Side-chain swaps in a minibinder against a GIY-YIG domain protein

The target was a GIY-YIG domain-containing protein from Eubacteriales, or possibly one domain of it. Its site combined helix, strand and loop segments, with hydrophobic side chains lying among charged ones.

Target sequence: MCYTYIIRCKNNTLYTGYTTDIIRRMEEHKKGINSKYTRAKGFDKLEVFFESDSKSQAMKLEYYIKKLSKSKKIWIINNPEFFIDEVKDKFQISIGKINKS

Starting minibinder, 89 residues: MPPVMTPEDEEEARRLVRQMSLRELRAMAFLAEMGGPVPFASSLYRRVYYRLHRENGQGPAGNRAVRRFQRRMLELVEEEIRRKEREQQ

A model of the two together, with the target as the first chain:
């Protein structure tokens, strides 16, 4: 499973990334390691994450989201299932999860 | 303010949480501590999510209702963590 995520930094900016291990990556961001962006800006919280079966899909989604306006990213954070539907022709993704269904 | 889950939703939520391992529950609690959503990988989550937006709209009211649902789910997760931890002592 691969993940595309949006985090909020302490200066109220949003950062988009991808990972194969969401727990490890959030620990790294909280500690300010392996990310120049969150080391400089401070990690505040994980806003949303999406999962896909493909590294290519997760990286393409990361690139797609990075180019969006801050207001669109905020809309995604608040409307993640609607966003999934909006982009279903481009991406085969679902909301990120930890448990079996 | 009406509850975000029906009694039937609450019963289903409790059953799902009870079936999760302590490791899974702790992972969910960690992500919630990081501020993240606590979406269940289940039809319950999607059903409640769409119902709350249908009832409250896609704007601020719908978003607040979904956040209340997320907080309620976290409460259930934390309650089950405590229950399973007592079993381990």
């Amino acid at each position: 499973m691969c993940y595309t995520y949006i985090i909020r930094c302490k200066n109220n900016t949003l950062y988009t990334g991808y990972t194969t291990d969401i727990i490890r990556r959030m620990e790294e961001h909280k500690k300010g390691i392996n990310s120049k962006y969150t080391r400089a800006k401070g990690f505040d919280k994980l806003e949303v994450f999406f999962e896909s079966d493909s590294k290519s899909q997760a990286m393409k989604l990361e690139y797609y989201i990075k180019k969006l306006s801050k207001s669109k990213k905020i809309w995604i954070i608040n409307n993640p299932e609607f966003f999934i539907d909006e982009v279903k022709d481009k991406f085969q993704i679902s909301i990120g999860k930890i448990n079996k269904s | 303010m009406p509850p975000v889950m029906t009694p039937e939703d609450e019963e289903e939520a409790r059953r799902l949480v009870r079936q999760m391992s302590l490791r899974e529950l702790r992972a969910m609690a960690f992500l919630a501590e990081m501020g993240g959503p606590v979406p269940f990988a289940s039809s319950l989550y999607r059903r409640v999510y769409y119902r709350l937006h249908r009832e409250n709209g896609q704007g601020p009211a719908g978003n607040r209702a979904v956040r209340r649902f997320q907080r309620r789910m976290l409460e259930l997760v934390e309650e089950e963590i405590r229950r399973k931890e007592r079993e381990q002592q």

The binder's second helix lay against target Ile22, Ile23, Phe49 and Ile98, and its third helix against target Pro80, Glu81, Phe82 and Asp85. All structures and outcomes here were computed rather than measured, and real binding may differ. Each candidate was built on the template, meaning the best design so far. Residues belong to the binder unless identified as the target's.

The first candidate swapped Met34 to Glu and Gly35 to Phe. Met34 had rested against target Lys30 and Phe43 and shared a backbone hydrogen bond with target Leu46, while Gly35 grazed target Lys45 and Leu46. Predicted affinity was lower. The complex could not be modelled reliably, but a charge beside an aromatic ring and bulk in place of glycine were both plausible costs.

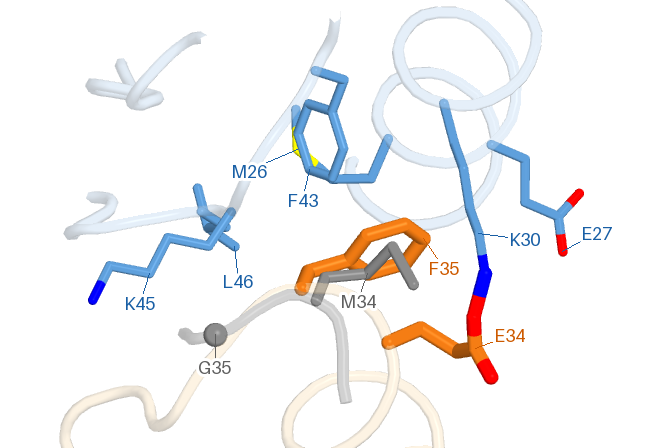
Met34 to Glu and Gly35 to Phe, with old side chains gray, new ones orange and target residues, including Lys30, Phe43 and Leu46, blue. The close-ups each come from a single predicted structure, whose polar contacts are dashed; some don't hold up in repeat predictions, and the text doesn't count them.

Gly35 to Met was next paired with Tyr49 to Trp, replacing a ring that lay on target Pro80 and Glu81. The pair was predicted to weaken binding greatly, and the binder's placement became uncertain. The loop may have needed glycine's backbone freedom, or the larger ring may have fitted poorly.

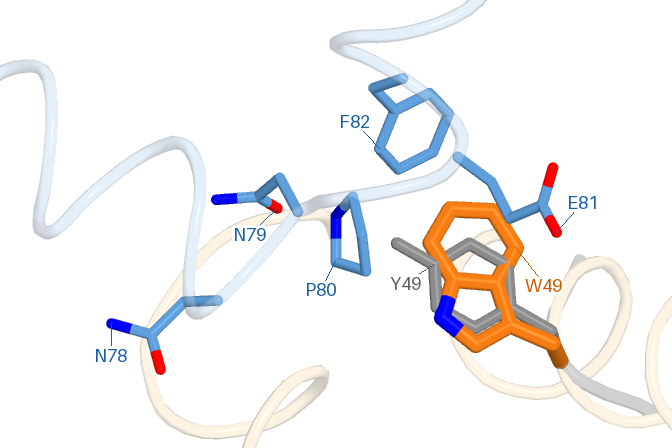
Tyr49 to Trp, overlaid on the template's pose, near target Pro80, Glu81 and Phe82.

Another candidate combined Met20 to Tyr with Ala27 to Phe. Met20 had only brushed target Asn99, whereas Ala27 sat against target Ile98. It came out behind in the prediction. No dependable contacts emerged, although a rigid ring at position 27 could have crowded the helix against the target.

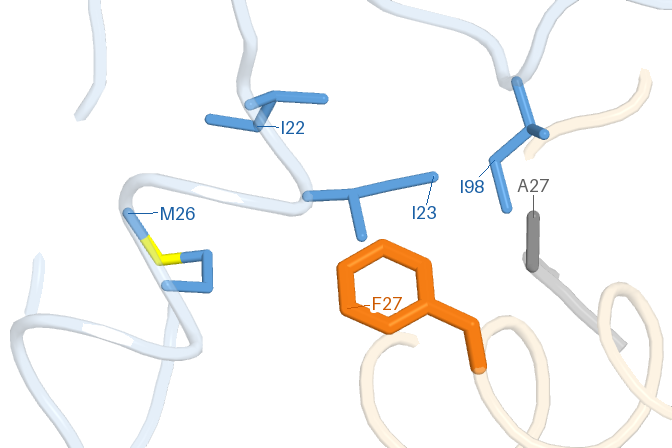
Ala27 to Phe beside target Ile22, Ile23, Met26 and Ile98.

Leu31 to Val came with Tyr45 to Arg. Leu31 had nestled among target Ile22, Ile23, Phe49 and Ile98, and Tyr45 against target Glu81. The swaps were predicted to impair binding and left no trustworthy arrangement. Valine, shorter than leucine and less suited to helices, may have underfilled the hydrophobic pocket.

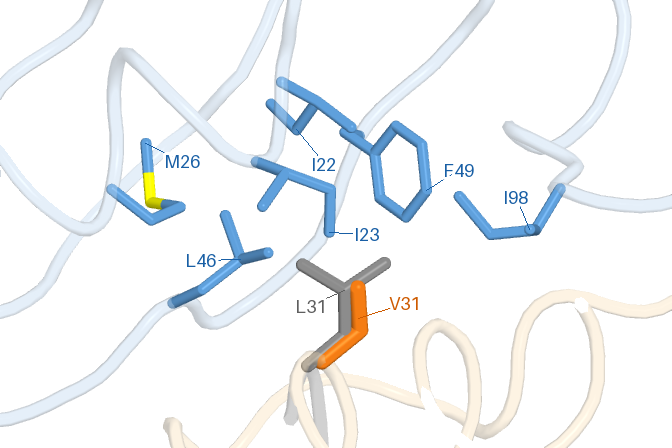
Leu31 to Val among target Ile22, Ile23, Phe49 and Ile98.

Leu31 to Thr altered the same pocket residue, alongside Arg67 to Lys at a position with no lasting target contact. Predicted affinity was much lower, and the binding mode was unresolved. A short, polar side chain among hydrophobic neighbours seemed a likelier cause than the conservative lysine swap.

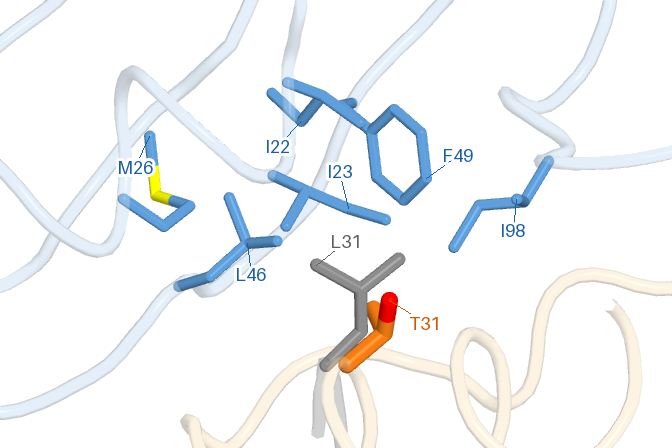
Leu31 to Thr among target Ile22, Ile23, Phe49 and Ile98.

Met20 to Lys and Tyr45 to Asn replaced the residues that grazed target Asn99 and leaned on target Glu81, respectively. Predicted binding was essentially unchanged, and the starting design remained the template. Lys20 held no steady contact and Asn45 only skimmed target Glu81. Elsewhere, Arg67 gained a hydrogen bond to target Asn78 and Phe30 lost touch with target Met26. The ring at position 45 appeared dispensable, unless the new bond offset its loss.

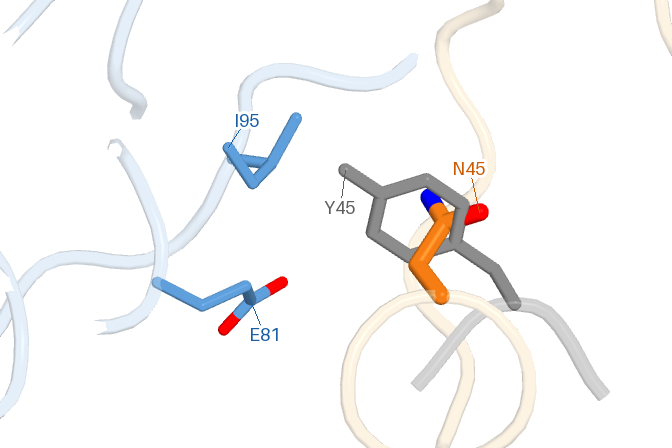
Tyr45 to Asn near target Glu81 and Ile95.

Met20 to Glu, at the fringe near target Asn99, was then joined by Leu31 to Phe in the hydrophobic pocket. This candidate fell far behind in the prediction and could not be placed with confidence. Together with the valine and threonine results, it suggested a pocket matched to leucine's size and shape, although no swap there was tested alone.

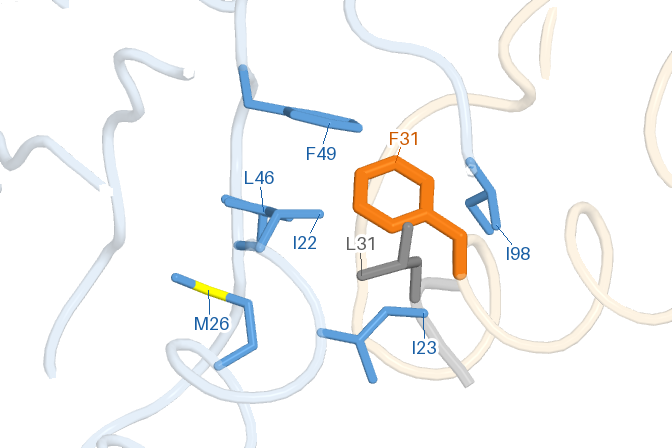
Leu31 to Phe among target Ile22, Ile23, Phe49 and Ile98.

Met28 to Ile and Pro39 to Tyr changed residues lying on target Ile98 and Ile95, respectively. The prediction was about level, so the template stayed. Both new side chains kept those partners, suggesting tolerance of other largely hydrophobic groups, although Phe30, Tyr49 and Tyr50 lost their respective contacts with target Met26, Pro80 and Phe82.

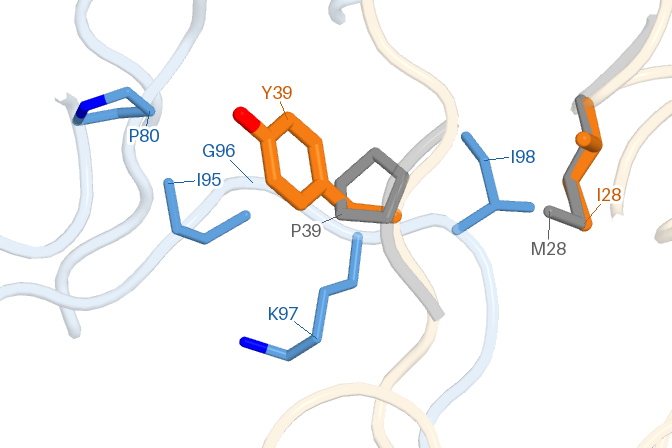
Met28 to Ile and Pro39 to Tyr near target Ile95, Lys97 and Ile98.

Phe40 to Ile was combined with Gln58 to Arg. Both lay in loops, Phe40 just reaching target Asn99 and Gln58 resting on target Phe82. The pair was predicted to improve binding, and both entered the template. Ile40 grazed target Lys97, while Arg58 stayed on target Phe82. Arginine's flat, charged tip can interact favourably with an aromatic ring, which may have helped, but neither swap could be credited separately.

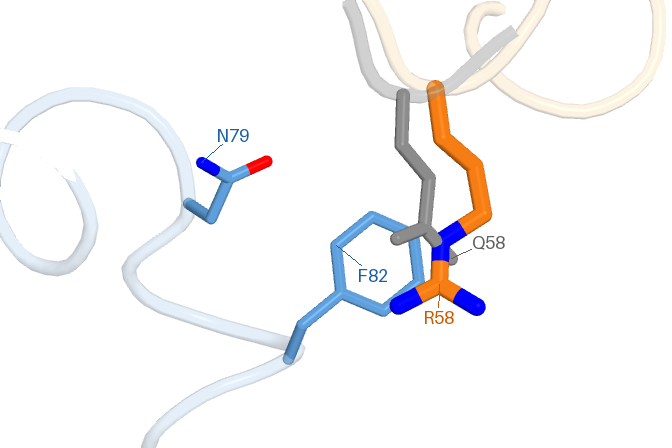
Gln58 to Arg beside target Asn79 and Phe82.

Ala27 to Gln and Asn63 to Arg followed. In the template, Ala27 touched target Ile23 and Ile98, and Asn63 touched target Asn78. Predicted affinity was much higher, and both swaps were carried forward. The partners stayed the same, so the contacts alone did not explain the gain. Longer, flexible side chains may have covered them more fully, with glutamine bending where phenylalanine could not.

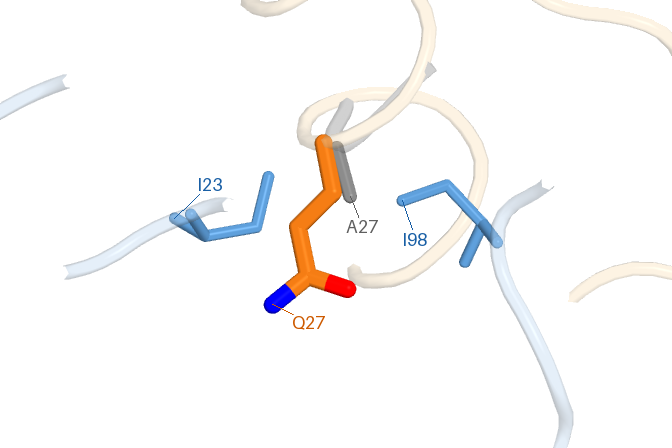
Ala27 to Gln beside target Ile23 and Ile98.

Met1 to Gln and Phe69 to Gln replaced residues at the amino terminus and in the fourth helix, neither in steady contact with the target. The candidate came out ahead in the prediction and became the template. Neither glutamine engaged the target, leaving the improvement unexplained by contacts.

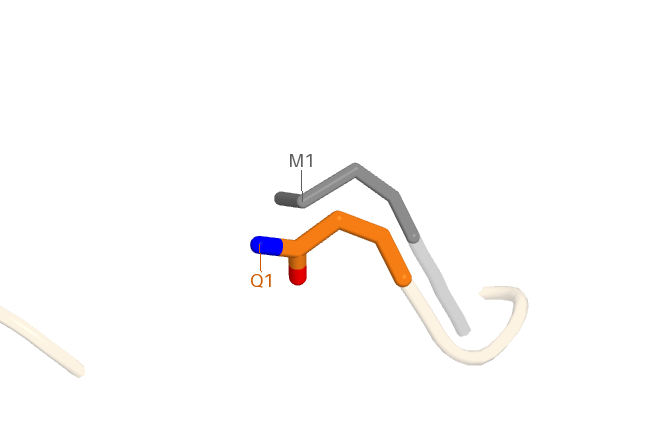
Met1 to Gln, with no target residue near enough to be drawn.

Gly35 to Leu, beside target Lys45 and Leu46, accompanied Tyr50 to Phe. Tyr50 had lain against target Glu81 and Phe82, hydrogen bonding to the backbone of that glutamate and to target Asp85. The swaps were predicted to impair binding severely, with no reliable complex to inspect. Losing the tyrosine hydroxyl was a plausible cost, but so was replacing Gly35, as in earlier losing candidates.

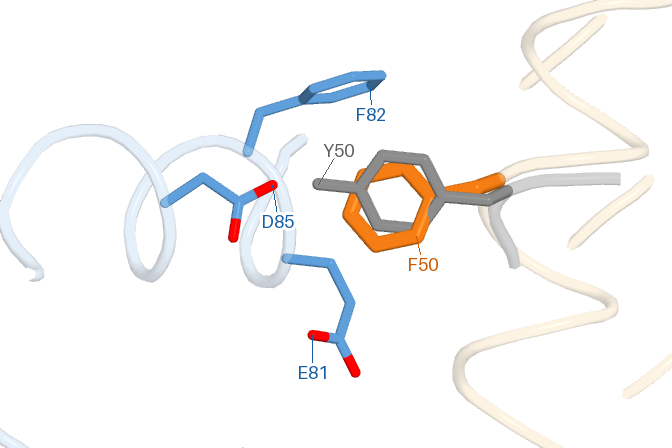
Tyr50 to Phe near target Glu81, Phe82 and Asp85.

Glu24 to Asp was tried with Tyr49 to His. Glu24 had touched target Ile98 and Lys100 and hydrogen bonded to the backbone of target Ser101, while Tyr49 spanned target Pro80, Glu81 and Phe82. Predicted affinity was lower. Asp24 kept the packing but lost the hydrogen bond, and His49 retained only target Glu81, suggesting that the smaller side chains lacked reach.

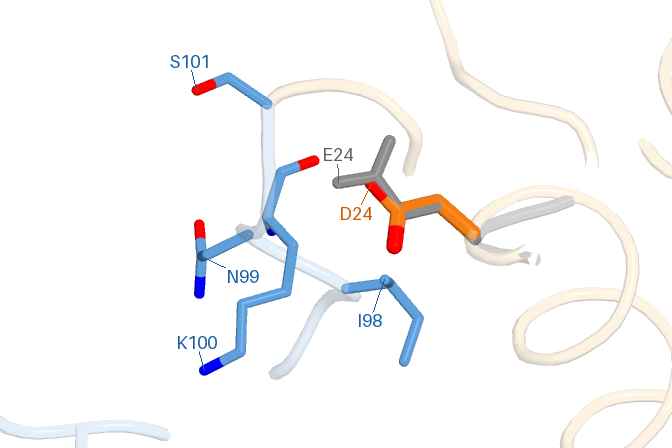
Glu24 to Asp near target Ile98, Lys100 and Ser101.

Arg23 to Ile changed a residue without a steady partner, and Tyr50 to Asp changed the one engaging target Glu81, Phe82 and Asp85. This candidate was predicted to weaken binding greatly. Neither new residue held a contact with the target. Aspartate lacked the ring and was probably repelled by the target's nearby acids.

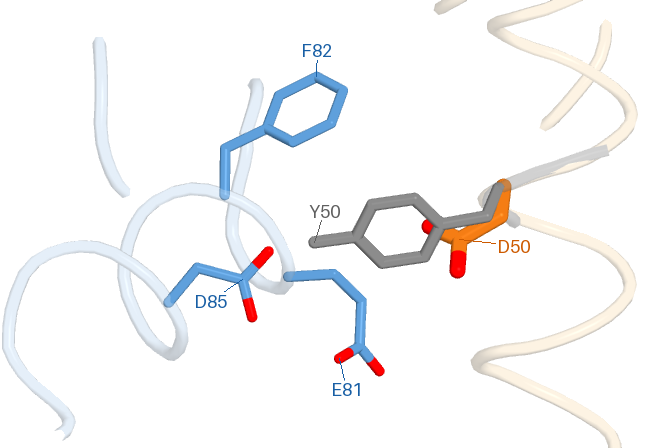
Tyr50 to Asp near target Glu81, Phe82 and Asp85.

Pro37 to Lys and His53 to Tyr replaced residues resting on target Val48 and Phe82, respectively. The candidate came out far behind in the prediction, and its position on the target was uncertain. Proline may have shaped the loop beside the target's strand, or tyrosine may have been too large at position 53.

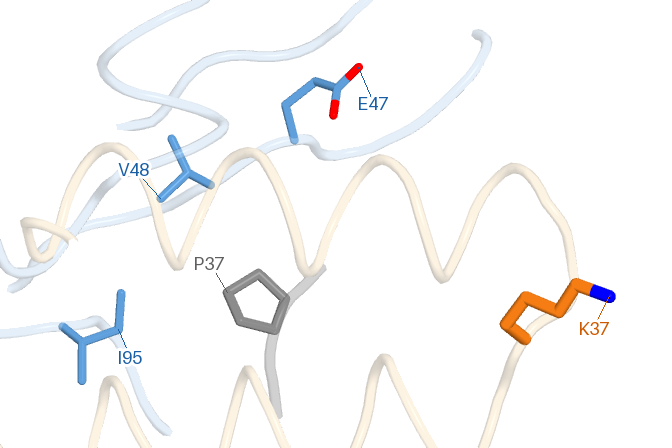
Pro37 to Lys, overlaid on the template's pose, near target Glu47, Val48 and Ile95.

Glu24 to Trp was paired with Ile40 to Gln. Glu24 had engaged target Ile98, Lys100 and Ser101, while Ile40 skimmed target Lys97. Predicted affinity was far lower. Trp24 lay along target Ile98, Asn99 and Lys100 without the hydrogen bond, Gln40 still skimmed target Lys97, and Pro39 parted from target Ile95. As with aspartate, the missing bond at position 24 may have mattered, here compounded by losing an acid beside a lysine.

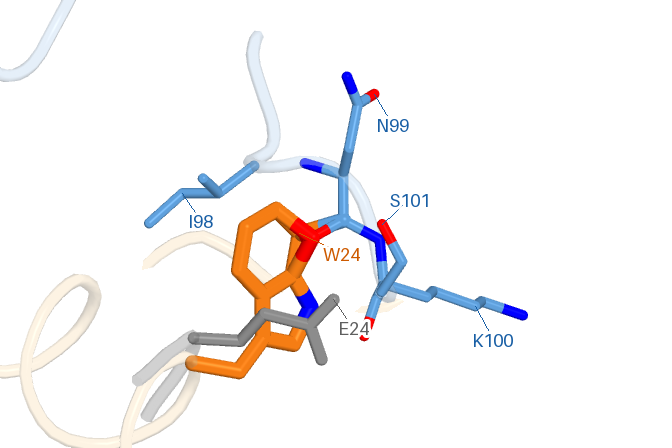
Glu24 to Trp near target Ile98, Asn99, Lys100 and Ser101.

Arg46 to Met came with Arg58 to Asn. Arg46 had formed salt bridges with target Glu81 and Asp85, and Arg58 lay on target Phe82. The pair was predicted to impair binding strongly. Met46 still touched target Glu81 and Asn58 target Phe82, but the salt bridges vanished, and Pro39, Tyr49 and Tyr50 lost their respective contacts with target Ile95, Pro80 and Phe82. Removing positive charge from this acidic region was the likely cost.

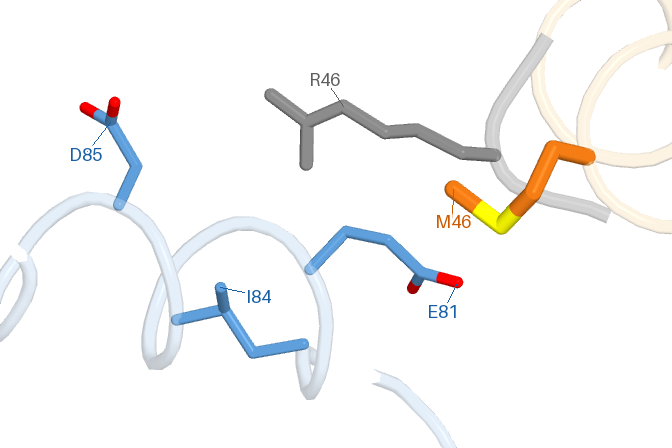
Arg46 to Met near target Glu81, Ile84 and Asp85.

Phe30 to Ile was combined with Ala41 to Gln. Phe30 had covered target Ile23, Met26 and Glu27, while Ala41 brushed target Lys97. Predicted affinity was about the same, and the template was retained. Ile30 kept only target Ile23 and Gln41 remained marginal, but Met34 gained contact with target Met26, perhaps compensating for the lost ring.

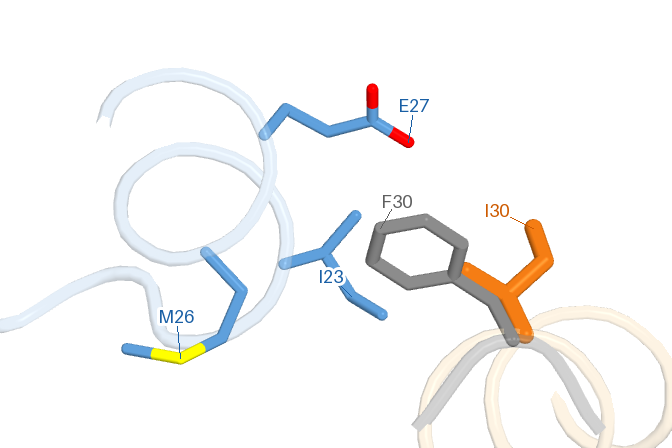
Phe30 to Ile beside target Ile23, Met26 and Glu27.

The best design overall carried Met1 to Gln, Ala27 to Gln, Phe40 to Ile, Gln58 to Arg, Asn63 to Arg and Phe69 to Gln. Its predicted affinity was much higher than the starting design's, and its interface was modelled with confidence.

Final sequence: QPPVMTPEDEEEARRLVRQMSLRELRQMAFLAEMGGPVPIASSLYRRVYYRLHRENGRGPAGRRAVRRQQRRMLELVEEEIRRKEREQQ

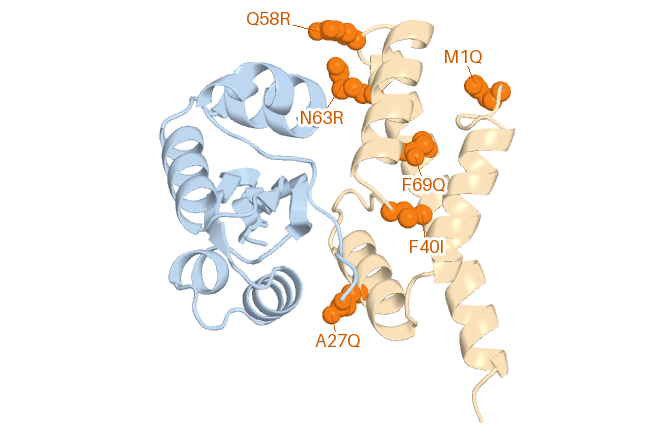
The final complex, with the target pale blue, the binder pale orange and side chains that differ from the start as orange spheres.

Because swaps came in pairs, preferences at single positions remained inferences. On the hydrophobic side of the site, the predictions favoured Leu31 in the pocket of target Ile22, Ile23, Phe49 and Ile98, supported by a flexible Gln27 and a hydrophobic residue at 28. They favoured keeping Met34 through Pro37 intact, including Gly35, where the backbone hydrogen bonded to target Leu46, and a glutamate at 24 long enough to reach target Ser101. Around target Glu81, Phe82 and Asp85, they favoured Arg46 for salt bridges, Tyr49 for broad packing and Tyr50 for packing and hydrogen bonds, with Arg58 on target Phe82 and Arg63 on target Asn78. Positions 30, 39, 41 and 45 accepted some variation. The changes to avoid, by these predictions, were a smaller, polar or aromatic residue at 31, bulk at 35, an aromatic ring at 24 or 27, loss of charge at 46, and an acid at 50.